# Reading the interface between a nanobody and LURP-one-related 7

The surface this nanobody covers is built from strands, loops and a short stretch of helix, with hydrophobic side chains lying among charged and polar ones. It belongs to Protein LURP-one-related 7 from Arabidopsis thaliana.

Target sequence: MADSETPYHPDPEDLRRIPVDLFASKKLPGLSSGDLGFADSSEHLVFILRKSSSSLKSLLDSSGVPLFSISRLHNGVWELHKGDVEKRKDLVLTVKRTSKRFSKTESEVSFAGESSENLVIKGVPFQKSCTIYSQDSIVAQTSLMYKLRQIYVGRSKFRLTIFPGSIDHSLVVAMVAIFLQG

Starting nanobody: ELQLVESGGGLVQAGGSLTVSCAASGFTFDDYAMGWSRQAPGKERELVAGITSGGSTYYADTVKGRFTISRDNAKNTLYLQMNSLKPEDTAMYYCAADQYYDSSGWEYFDYWGQGTQVTVSG

Co-folded model of the target and the binder:
């Protein structure tokens, strides 16, 4: 089989030893209109978020192959399934809001299967603010482009920093996408 | 074409309440983050409240606890319930819409309405 999954990336263990930055933007080379792209520091696409509706989205790899489908239930719980929207069989995780006080939101991520370790996401979704915790450790954190006293640094972009750990980067991106929507 | 039309503004006594609304058309309302901004004469525009497509809210410190933003996706309508109004809340109130994943802050919404005047006396 072709090695289309990892042609130019370092060994996964090496990647997990240092923090990784992904840059989210709607305007990146190779990105279709309407999609949100997550790119590395050289602007090479790594993940693509594609909307089918307000309650149904796909996370794709850089080649457009579906990795996960993201769906919102009417009780406000979000589900992440493997595969595309037409082949949603394997539930991977759920995200449930556990606290909301004005602008601050907290959500809990529950993994399907035998795992009992939950993650907590805290932030202000409207402000693109999101930090994912595993107990007391930070798994990933968003940051906006630098802004001082109304100096505009960027438009509609944010950075996602994924710290070294055992959680797959595609899952981190999916969790961020879910939390920032709502 | 996208249109936002505010209504419900008016004159109200300090301590009173008022609800302004924004009728939206020409786009898939559910997919947009929405917000209310205000501008008083001689002052900079201020984001008052925001709501994501998924329903998460944001409030400026100056209105927290007094104002409530909500959306009715079936009616394509955005609301701002304003309670315990003060004279400093006097301003033109603007409905704003931001395309999914394109919000960069309260000052740079993609689309704006014409505004509705709220005047608080006393």
């Amino acid at each position: 089989m072709a090695d289309s999954e990892t042609p130019y990336h370092p060994d996964p263990e090496d990647l997990r030893r240092i923090p990784v930055d992904l840059f989210a933007s709607k305007k990146l080379p190779g990105l279709s209109s309407g999609d949100l792209g997550f790119a590395d520091s050289s602007e090479h696409l790594v993940f693509i978020l594609r909307k089918s509706s307000s309650s149904l989205k796909s996370l794709l790899d850089s080649s457009g192959v579906p990795l996960f489908s993201i769906s919102r239930l009417h009780n406000g719980v979000w589900e992440l399934h493997k595969g595309d929207v037409e082949k949603r069989k394997d539930l991977v995780l759920t995200v449930k809001r556990t606290s909301k006080r004005f602008s601050k939101t907290e959500s809990e991520v529950s993994f399907a299967g035998e795992s009992s370790e939950n993650l907590v996401i805290k932030g202000v979704p409207f402000q693109k603010s999101c930090t994912i915790y595993s107990q007391d450790s930070i798994v990933a954190q968003t940051s906006l482009m630098y802004k001082l006293r109304q100096i505009y640094v960027g438009r509609s972009k944010f950075r996602l920093t994924i710290f070294p750990g055992s959680i797959d980067h595609s899952l981190v991106v999916a969790m961020v996408a879910i939390f920032l929507q709502g | 074409e996208l249109q936002l039309v505010e209504s419900g503004g008016g004159l109200v006594q300090a301590g009173g309440s008022l609800t302004v609304s924004c009728a939206a058309s020409g786009f898939t309302f559910d997919d947009y983050a929405m917000g209310w901004s205000r501008q008083a004469p001689g002052k900079e525009r201020e984001l008052v409240a925001g709501i994501t497509s998924g329903g998460s809210t944001y409030y400026a410190d100056t209105v927290k606890g007094r104002f409530t933003i909500s959306r009715d996706n079936a009616k394509n309508t955005l609301y701002l319930q304003m309670n315990s109004l003060k004279p400093e809340d006097t301003a033109m109130y603007y409905c704003a819409a931001d395309q999914y994943y394109d919000s960069s802050g309260w000052e740079y919404f993609d689309y704006w309405g014409q505004g509705t005047q709220v005047t608080v006396s006393g």

All structures and binding outcomes here are computed, not measured. Numbering runs sequentially along each chain and follows no antibody scheme. Each mutant is made from the best design so far, called the parent, and most mutations fall in the binding loops, CDR1 to CDR3. The starting nanobody cannot be placed reliably on the target.

## Tryptophan in place of Ser103, serine in place of Trp106

Honestly, this mutant looks like a wash in the predictions. Moving the large indole ring along CDR3 leaves the nanobody without a credible position, so there are no contacts to interpret. The starting design remains the parent.

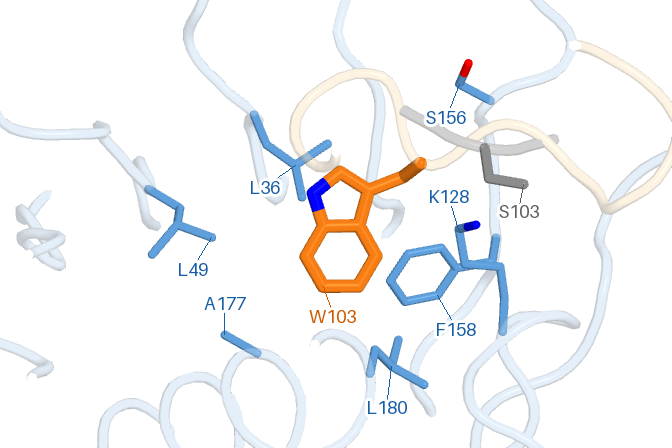
Binder Trp103 (orange) and the overlaid old serine (gray) appear with target residues (blue) including Leu36, Lys128 and Phe158. In every panel, a dashed line is a polar contact in that particular model; the description keeps to bonds found in a majority of the models.

## Tyrosine in place of Trp106

Versus the parent, the Tyr106 variant is predicted to be the stronger binder. The nanobody now settles into a definite position, yet this CDR3 tyrosine makes no lasting contact with the target, so direct contacts do not explain the gain. The mutant becomes the parent.

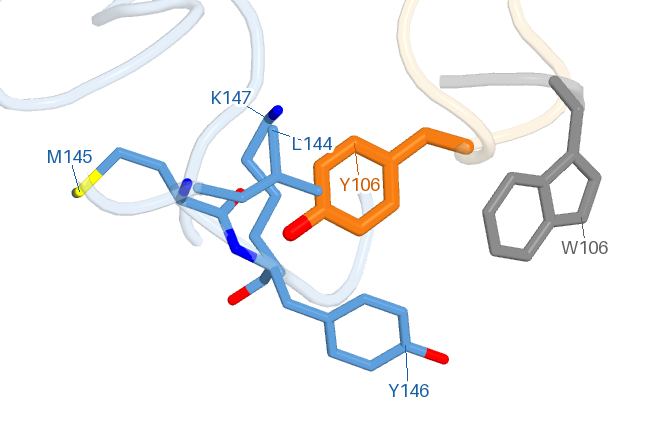
Binder Tyr106 and the overlaid tryptophan appear with target Met145, Tyr146 and Lys147.

## Phenylalanine in place of Tyr101, tryptophan in place of Tyr106

Should the binder carry both mutations, its affinity is expected to fall. The parent's Tyr101, in CDR3, rests against target Leu36, Leu49 and Lys128, whereas the mutant has no dependable placement. Undoing the previous gain at 106 could account for this, so phenylalanine cannot be judged separately. Neither mutation is kept.

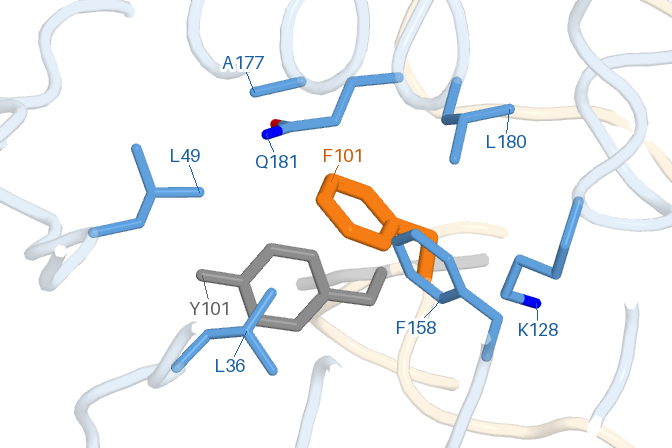
Phenylalanine replaces binder Tyr101 near target Leu36, Leu49 and Lys128.

## Valine in place of Ala33, tryptophan in place of Tyr106

This variant's predicted affinity sinks below the parent's. Ala33 in CDR1 only grazes target Phe126, and the mutant loses its defined position. Valine is bulkier, but the return of Trp106 again confounds the comparison. The parent stays.

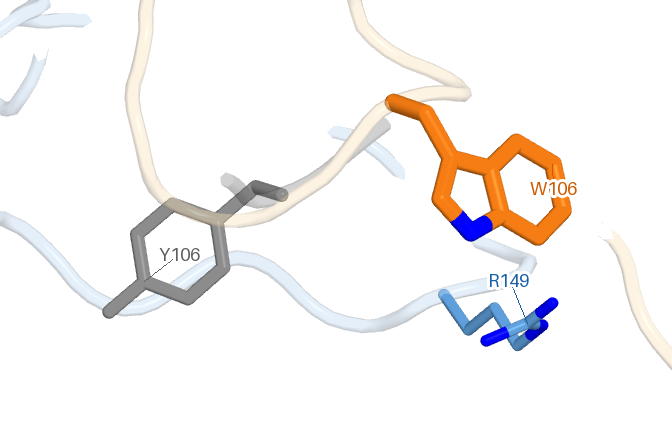
Binder Trp106 and the overlaid tyrosine appear with target Arg149.

## Tryptophan in place of Tyr100

The computed outcome of Trp100 is a loss of binding. Tyr100 in CDR3 lies against target Leu36, Leu49, Lys51 and Lys57 and hydrogen-bonds to the Lys51 backbone. With tryptophan, no reliable arrangement emerges. Perhaps the loop, with its present sequence, cannot seat the larger ring. Tyrosine stays.

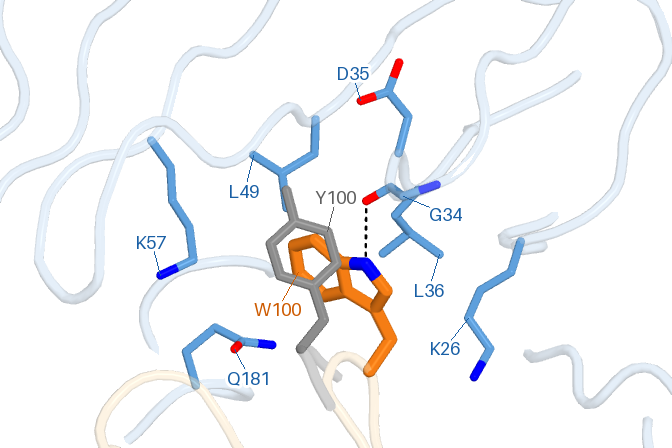
Tryptophan replaces binder Tyr100 near target Leu36, Leu49 and Lys57.

## Phenylalanine in place of Tyr101, glycine in place of Asp102, glutamate in place of Ser103

With these CDR3 mutations, the binder ranks far above the parent in predicted binding. Phe101 retains the tyrosine's contacts with target Leu36 and Lys128 and trades Leu49 for Phe158, Leu180 and Gln181, a largely nonpolar setting for a ring without a hydroxyl. Where Asp102 and Ser103 only brush target Lys128, Gly102 offers it a backbone hydrogen bond and Glu103 a salt bridge.

Nearby, binder Tyr100 gains a hydrogen bond to the target's Gly34 backbone, and binder Gln99 moves from target Lys26 to Lys51. Glycine's flexibility may help the loop fit, but no single mutation can take the credit. All three are carried forward.

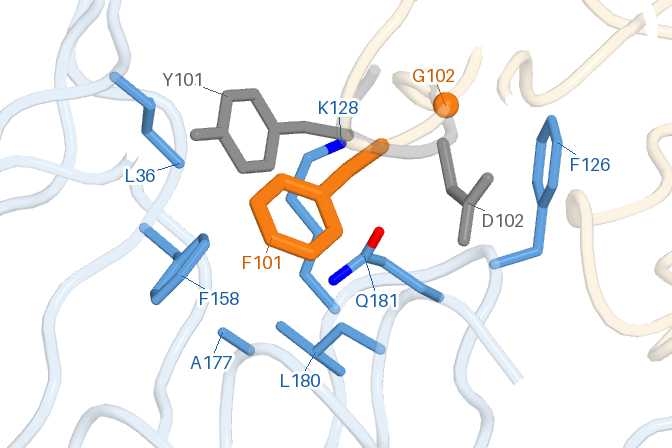
Phenylalanine and glycine replace binder Tyr101 and Asp102 near target Lys128, Phe158 and Leu180.

## Asparagine in place of Gln99

Honestly, the Asn99 mutant looks like a wash for predicted binding. The shorter CDR3 amide hydrogen-bonds to target Lys26 instead of leaning on Lys51, and the nanobody shifts. It gains polar links to target Arg72 and Thr105 but loses hydrogen bonds to Gln181 and Gly34, along with its own Asp98 salt bridge to target Lys26. These changes may cancel, and Gln99 stays.

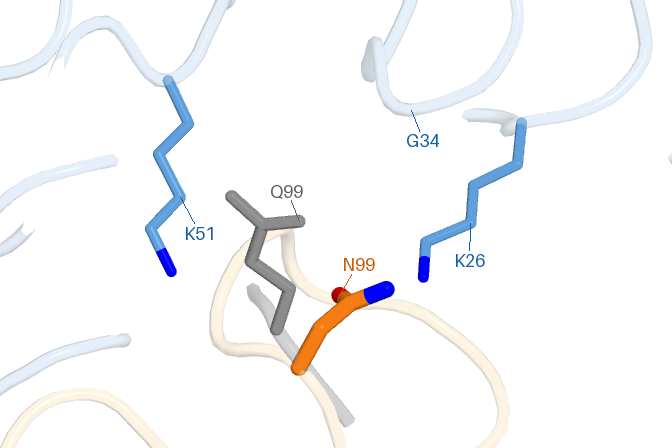
Asparagine replaces binder Gln99 near target Lys26, Gly34 and Lys51.

## Tryptophan in place of Phe101, aspartate in place of Gly102, serine in place of Glu103

Versus the parent, this variant is predicted to be a far weaker binder. Trp101 reaches more of the target, adding Leu49, Ala177 and a backbone hydrogen bond to Lys128. However, Asp102 lies against target Lys26 and Lys157 without glycine's bond to Lys128, and Ser103 gives up the salt bridge. Wider contact by one residue does not guarantee a better interface. The parent stays.

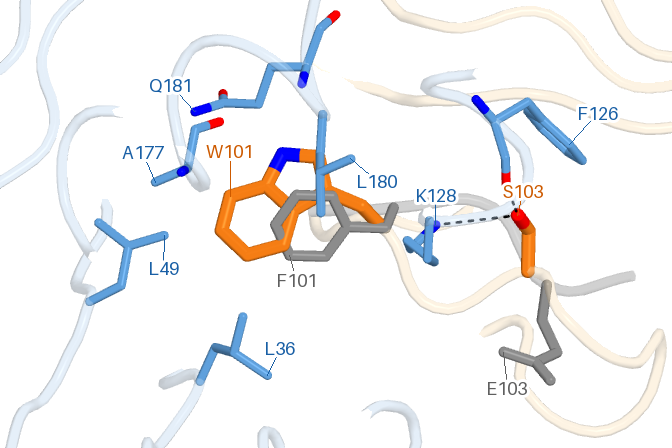
Tryptophan and serine replace binder Phe101 and Glu103 near target Leu36, Lys128 and Ala177.

## Tryptophan in place of Tyr106

Should the binder carry Trp106 now, its affinity is expected to rise. Neither ring touches the target consistently, so the effect is presumably indirect. Binder Tyr32 gains contact with target Lys51, binder Ser53 hydrogen-bonds to Arg72, and binder Glu103 pairs with Lys26, while binder Asp31 loses its salt bridge to Lys51. The preference at 106 has reversed since positions 101 to 103 changed. Trp106 is kept.

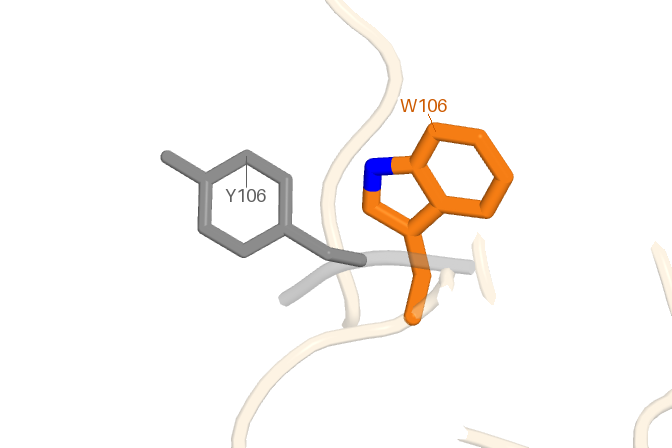
Binder Trp106 is overlaid with the old tyrosine, with no target residue close enough to draw.

## Tryptophan in place of Tyr100, glutamine in place of Glu107

The modelled outcome of this pair is a slight gain in binding. Trp100 keeps the hydrogen bond to the target's Gly34 backbone, loses the one to Leu49, and spreads onto Lys26, Arg50 and Lys51. A broad indole can cover both leucines and the nonpolar stems of basic side chains. Gln107 skims target Gly154, where glutamate has no stable partner.

Trp100 fares worse in the earlier parent, so the remodelled CDR3 or Gln107 may help accommodate it. Both mutations are kept.

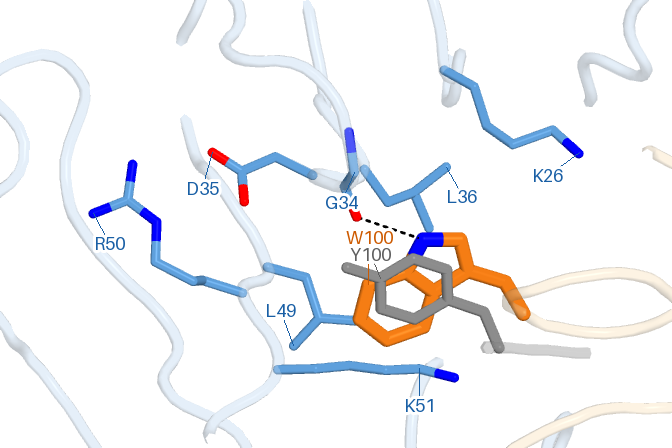
Tryptophan replaces binder Tyr100 near target Gly34, Leu36, Leu49 and Lys51.

## Serine in place of Thr52, methionine in place of Ser56, glutamine in place of Asp98

With these mutations, the binder ranks far below the parent in predicted binding. In CDR2, Thr52 touches target Pro125 and Phe126 and hydrogen-bonds to the Gln181 backbone, while Ser56 bonds to the target's Gly182 backbone. Asp98 in CDR3 pairs with target Lys26. The mutant removes a methyl, a hydroxyl and a charge, respectively, and no longer docks convincingly. Any of these losses could be responsible, and the parent stays.

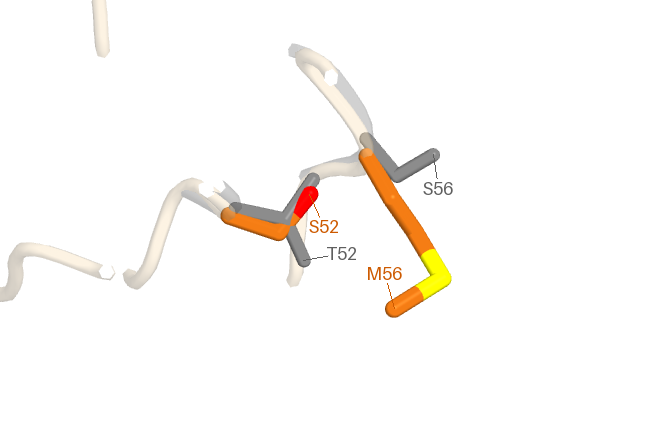
Binder Ser52 and Met56 are overlaid with the old threonine and serine, with no target residue close enough to draw.

## Glutamine in place of Asp30, asparagine in place of Trp100, valine in place of Phe101, asparagine in place of Gly102

Honestly, this mutant looks like a large step backward in predicted binding. Asp30 in CDR1 hardly reaches target Arg72, but the other mutations remove both rings around target Leu36 and the glycine bonded to Lys128. Lost hydrophobic packing plausibly explains why the nanobody finds no clear position, though the effects cannot be separated. None is kept.

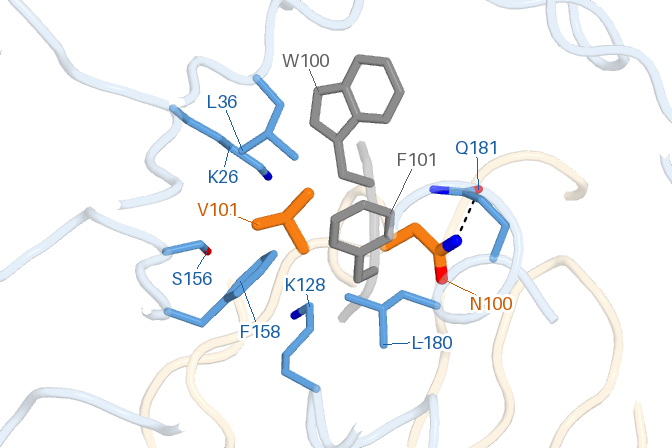
Asparagine and valine replace binder Trp100 and Phe101 near target Leu36, Lys128 and Phe158.

## Arginine in place of Phe27, alanine in place of Gly35, glutamate in place of Ser53, serine in place of Glu103, alanine in place of Ser104

This variant's predicted affinity rises slightly above the parent's. In CDR1, position 27 still has no consistent contact, and Ala35 just reaches target Phe126. In CDR2, Glu53 exchanges serine's bond to target Arg72 for a salt bridge with Lys57 and remains bonded to the Gln181 backbone.

In CDR3, Ser103 gives up the salt bridge to target Lys128 and the hydrogen bond to Ser156, while Ala104 gains a main-chain hydrogen bond with target Phe126. The gains seem to narrowly outweigh the losses, and all five mutations go forward together.

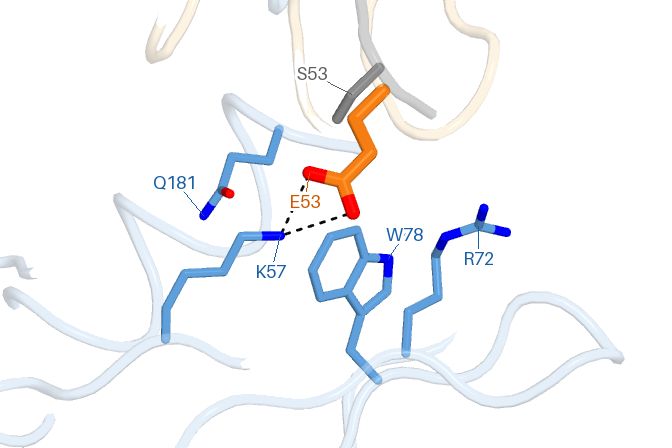
Glutamate replaces binder Ser53 near target Lys57, Arg72, Trp78 and Gln181.

## Aspartate in place of Ser103, serine in place of Ala104

Versus the parent, this variant is predicted to bind about equally well. Asp103 restores a salt bridge to target Lys128, while Ser104 rests against target Phe126 and Gln127 without alanine's backbone bond. One interaction may simply substitute for the other. The parent stays.

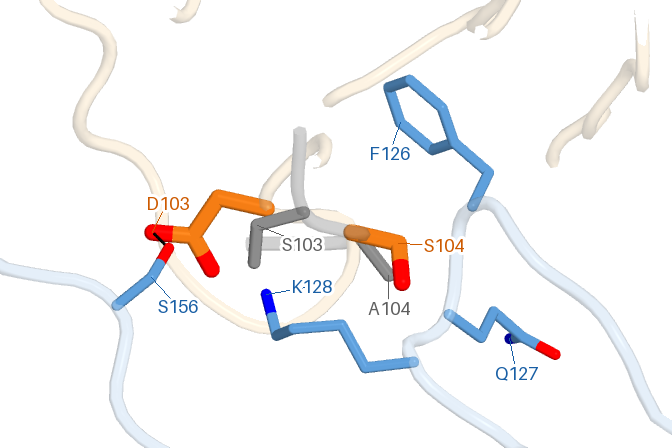
Aspartate and serine replace binder Ser103 and Ala104 near target Phe126, Gln127 and Lys128.

## Arginine in place of Lys64

Should the binder carry Arg64, its affinity is expected to hold steady. This framework mutation preserves the positive charge and adds contact with target Phe102. Other contacts appear elsewhere, but binder Gly102 loses its hydrogen bond to target Lys128, possibly offsetting them. Lys64 stays.

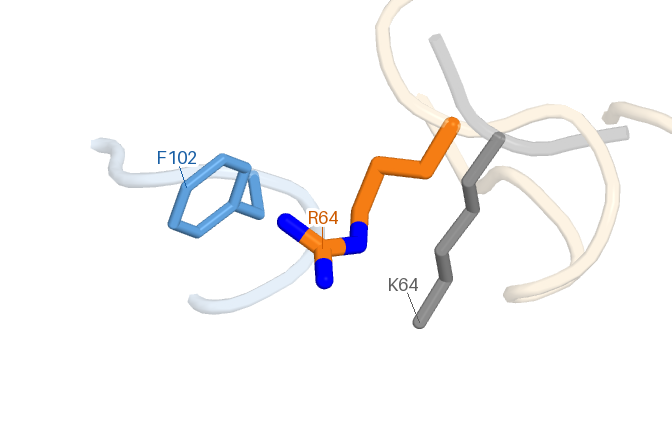
Arginine replaces binder Lys64 beside target Phe102.

## Tyrosine in place of Ala104

The Tyr104 variant's predicted affinity stays about level with the parent's. The ring finds no lasting partner, and the backbone bond to target Phe126 disappears, suggesting that this bond is dispensable. Ala104 stays.

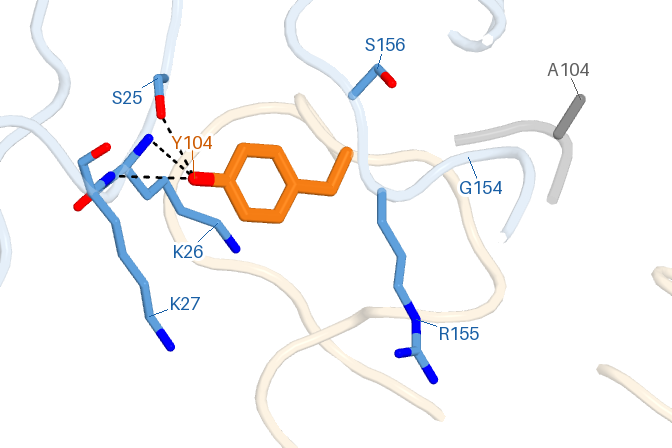
Binder Tyr104 and the overlaid alanine appear with target Lys26, Arg155 and Ser156.

## Threonine in place of Ser103, serine in place of Ala104

The computed outcome of this pair is no real change in binding. The backbone bond with target Phe126 passes from binder position 104 to Thr103, and Ser104 only grazes target Leu144. This part of CDR3 seems to have several comparable arrangements. Neither mutation is kept.

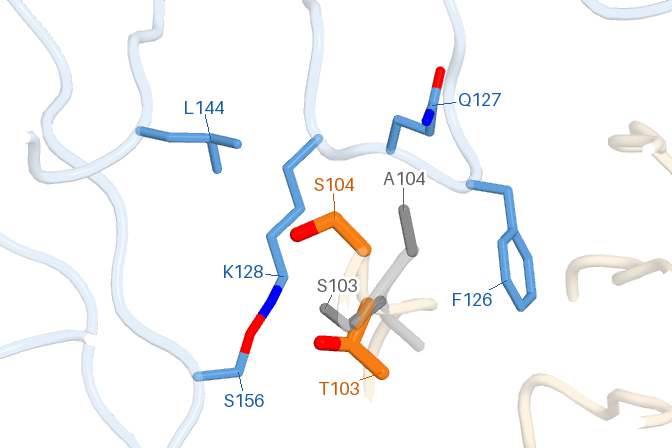
Threonine and serine replace binder Ser103 and Ala104 near target Phe126, Lys128 and Leu144.

## Serine in place of Ala104, lysine in place of Gln107

With these mutations, the binder likely ranks alongside the parent in predicted binding. Ser104 hydrogen-bonds to target Lys26 instead of Phe126. Position 107 has no persistent contact before or after, which may explain why the added charge is tolerated. The parent stays.

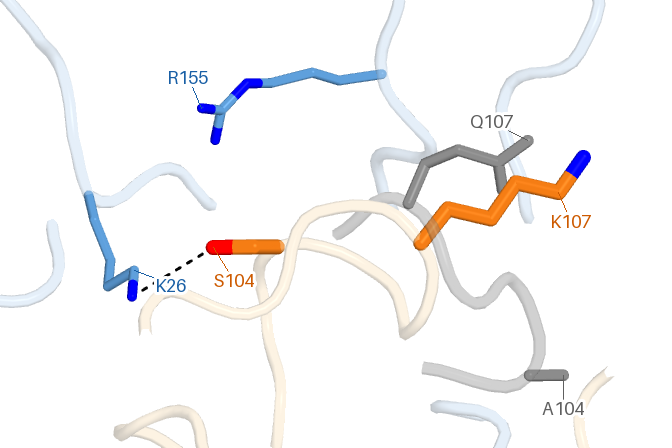
Binder Ser104 and Lys107, overlaid with the old alanine and glutamine, appear with target Lys26 and Arg155.

## What this target wants from a binder

The best design is predicted to bind far better than the start. It differs by Arg27, Ala35, Glu53, Trp100, Phe101, Gly102, Ala104 and Gln107.

Final nanobody: ELQLVESGGGLVQAGGSLTVSCAASGRTFDDYAMAWSRQAPGKERELVAGITEGGSTYYADTVKGRFTISRDNAKNTLYLQMNSLKPEDTAMYYCAADQWFGSAGWQYFDYWGQGTQVTVSG

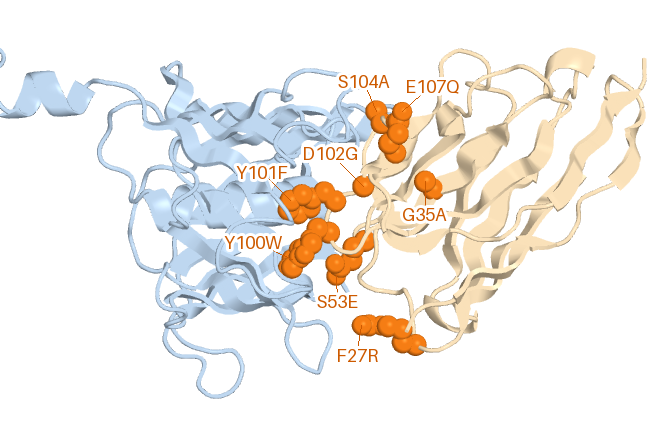
The final complex shows the target in pale blue and the binder in pale orange, with side chains that differ from the start as orange spheres.

The predictions favor two aromatic residues followed by glycine in CDR3. Trp100 covers target Leu36, Leu49 and neighboring basic residues, and tyrosine also serves there. Phe101 sits among target Leu36, Phe158, Ala177 and Leu180, and Gly102 presents its backbone to target Lys128.

Around this core, the favored design places acids against lysines: binder Asp31 with target Lys51, Glu53 with target Lys57, and Asp98 and Asp110 with target Lys26. Small hydroxyl side chains at binder 52 and 56 bond to the target backbone at Gln181 and Gly182, while binder Leu47, Thr52, Tyr58 and Phe109 surround target Phe126.

Binder positions 64, 103, 104 and 107 tolerate the alternatives tried in the final parent, and the preferred rings at 100 and 106 appear to depend on the surrounding sequence. The predictions argue against stripping out the aromatic pair, replacing Gly102, or disturbing Thr52, Ser56 and Asp98 together, although each warning rests on mutations made in groups.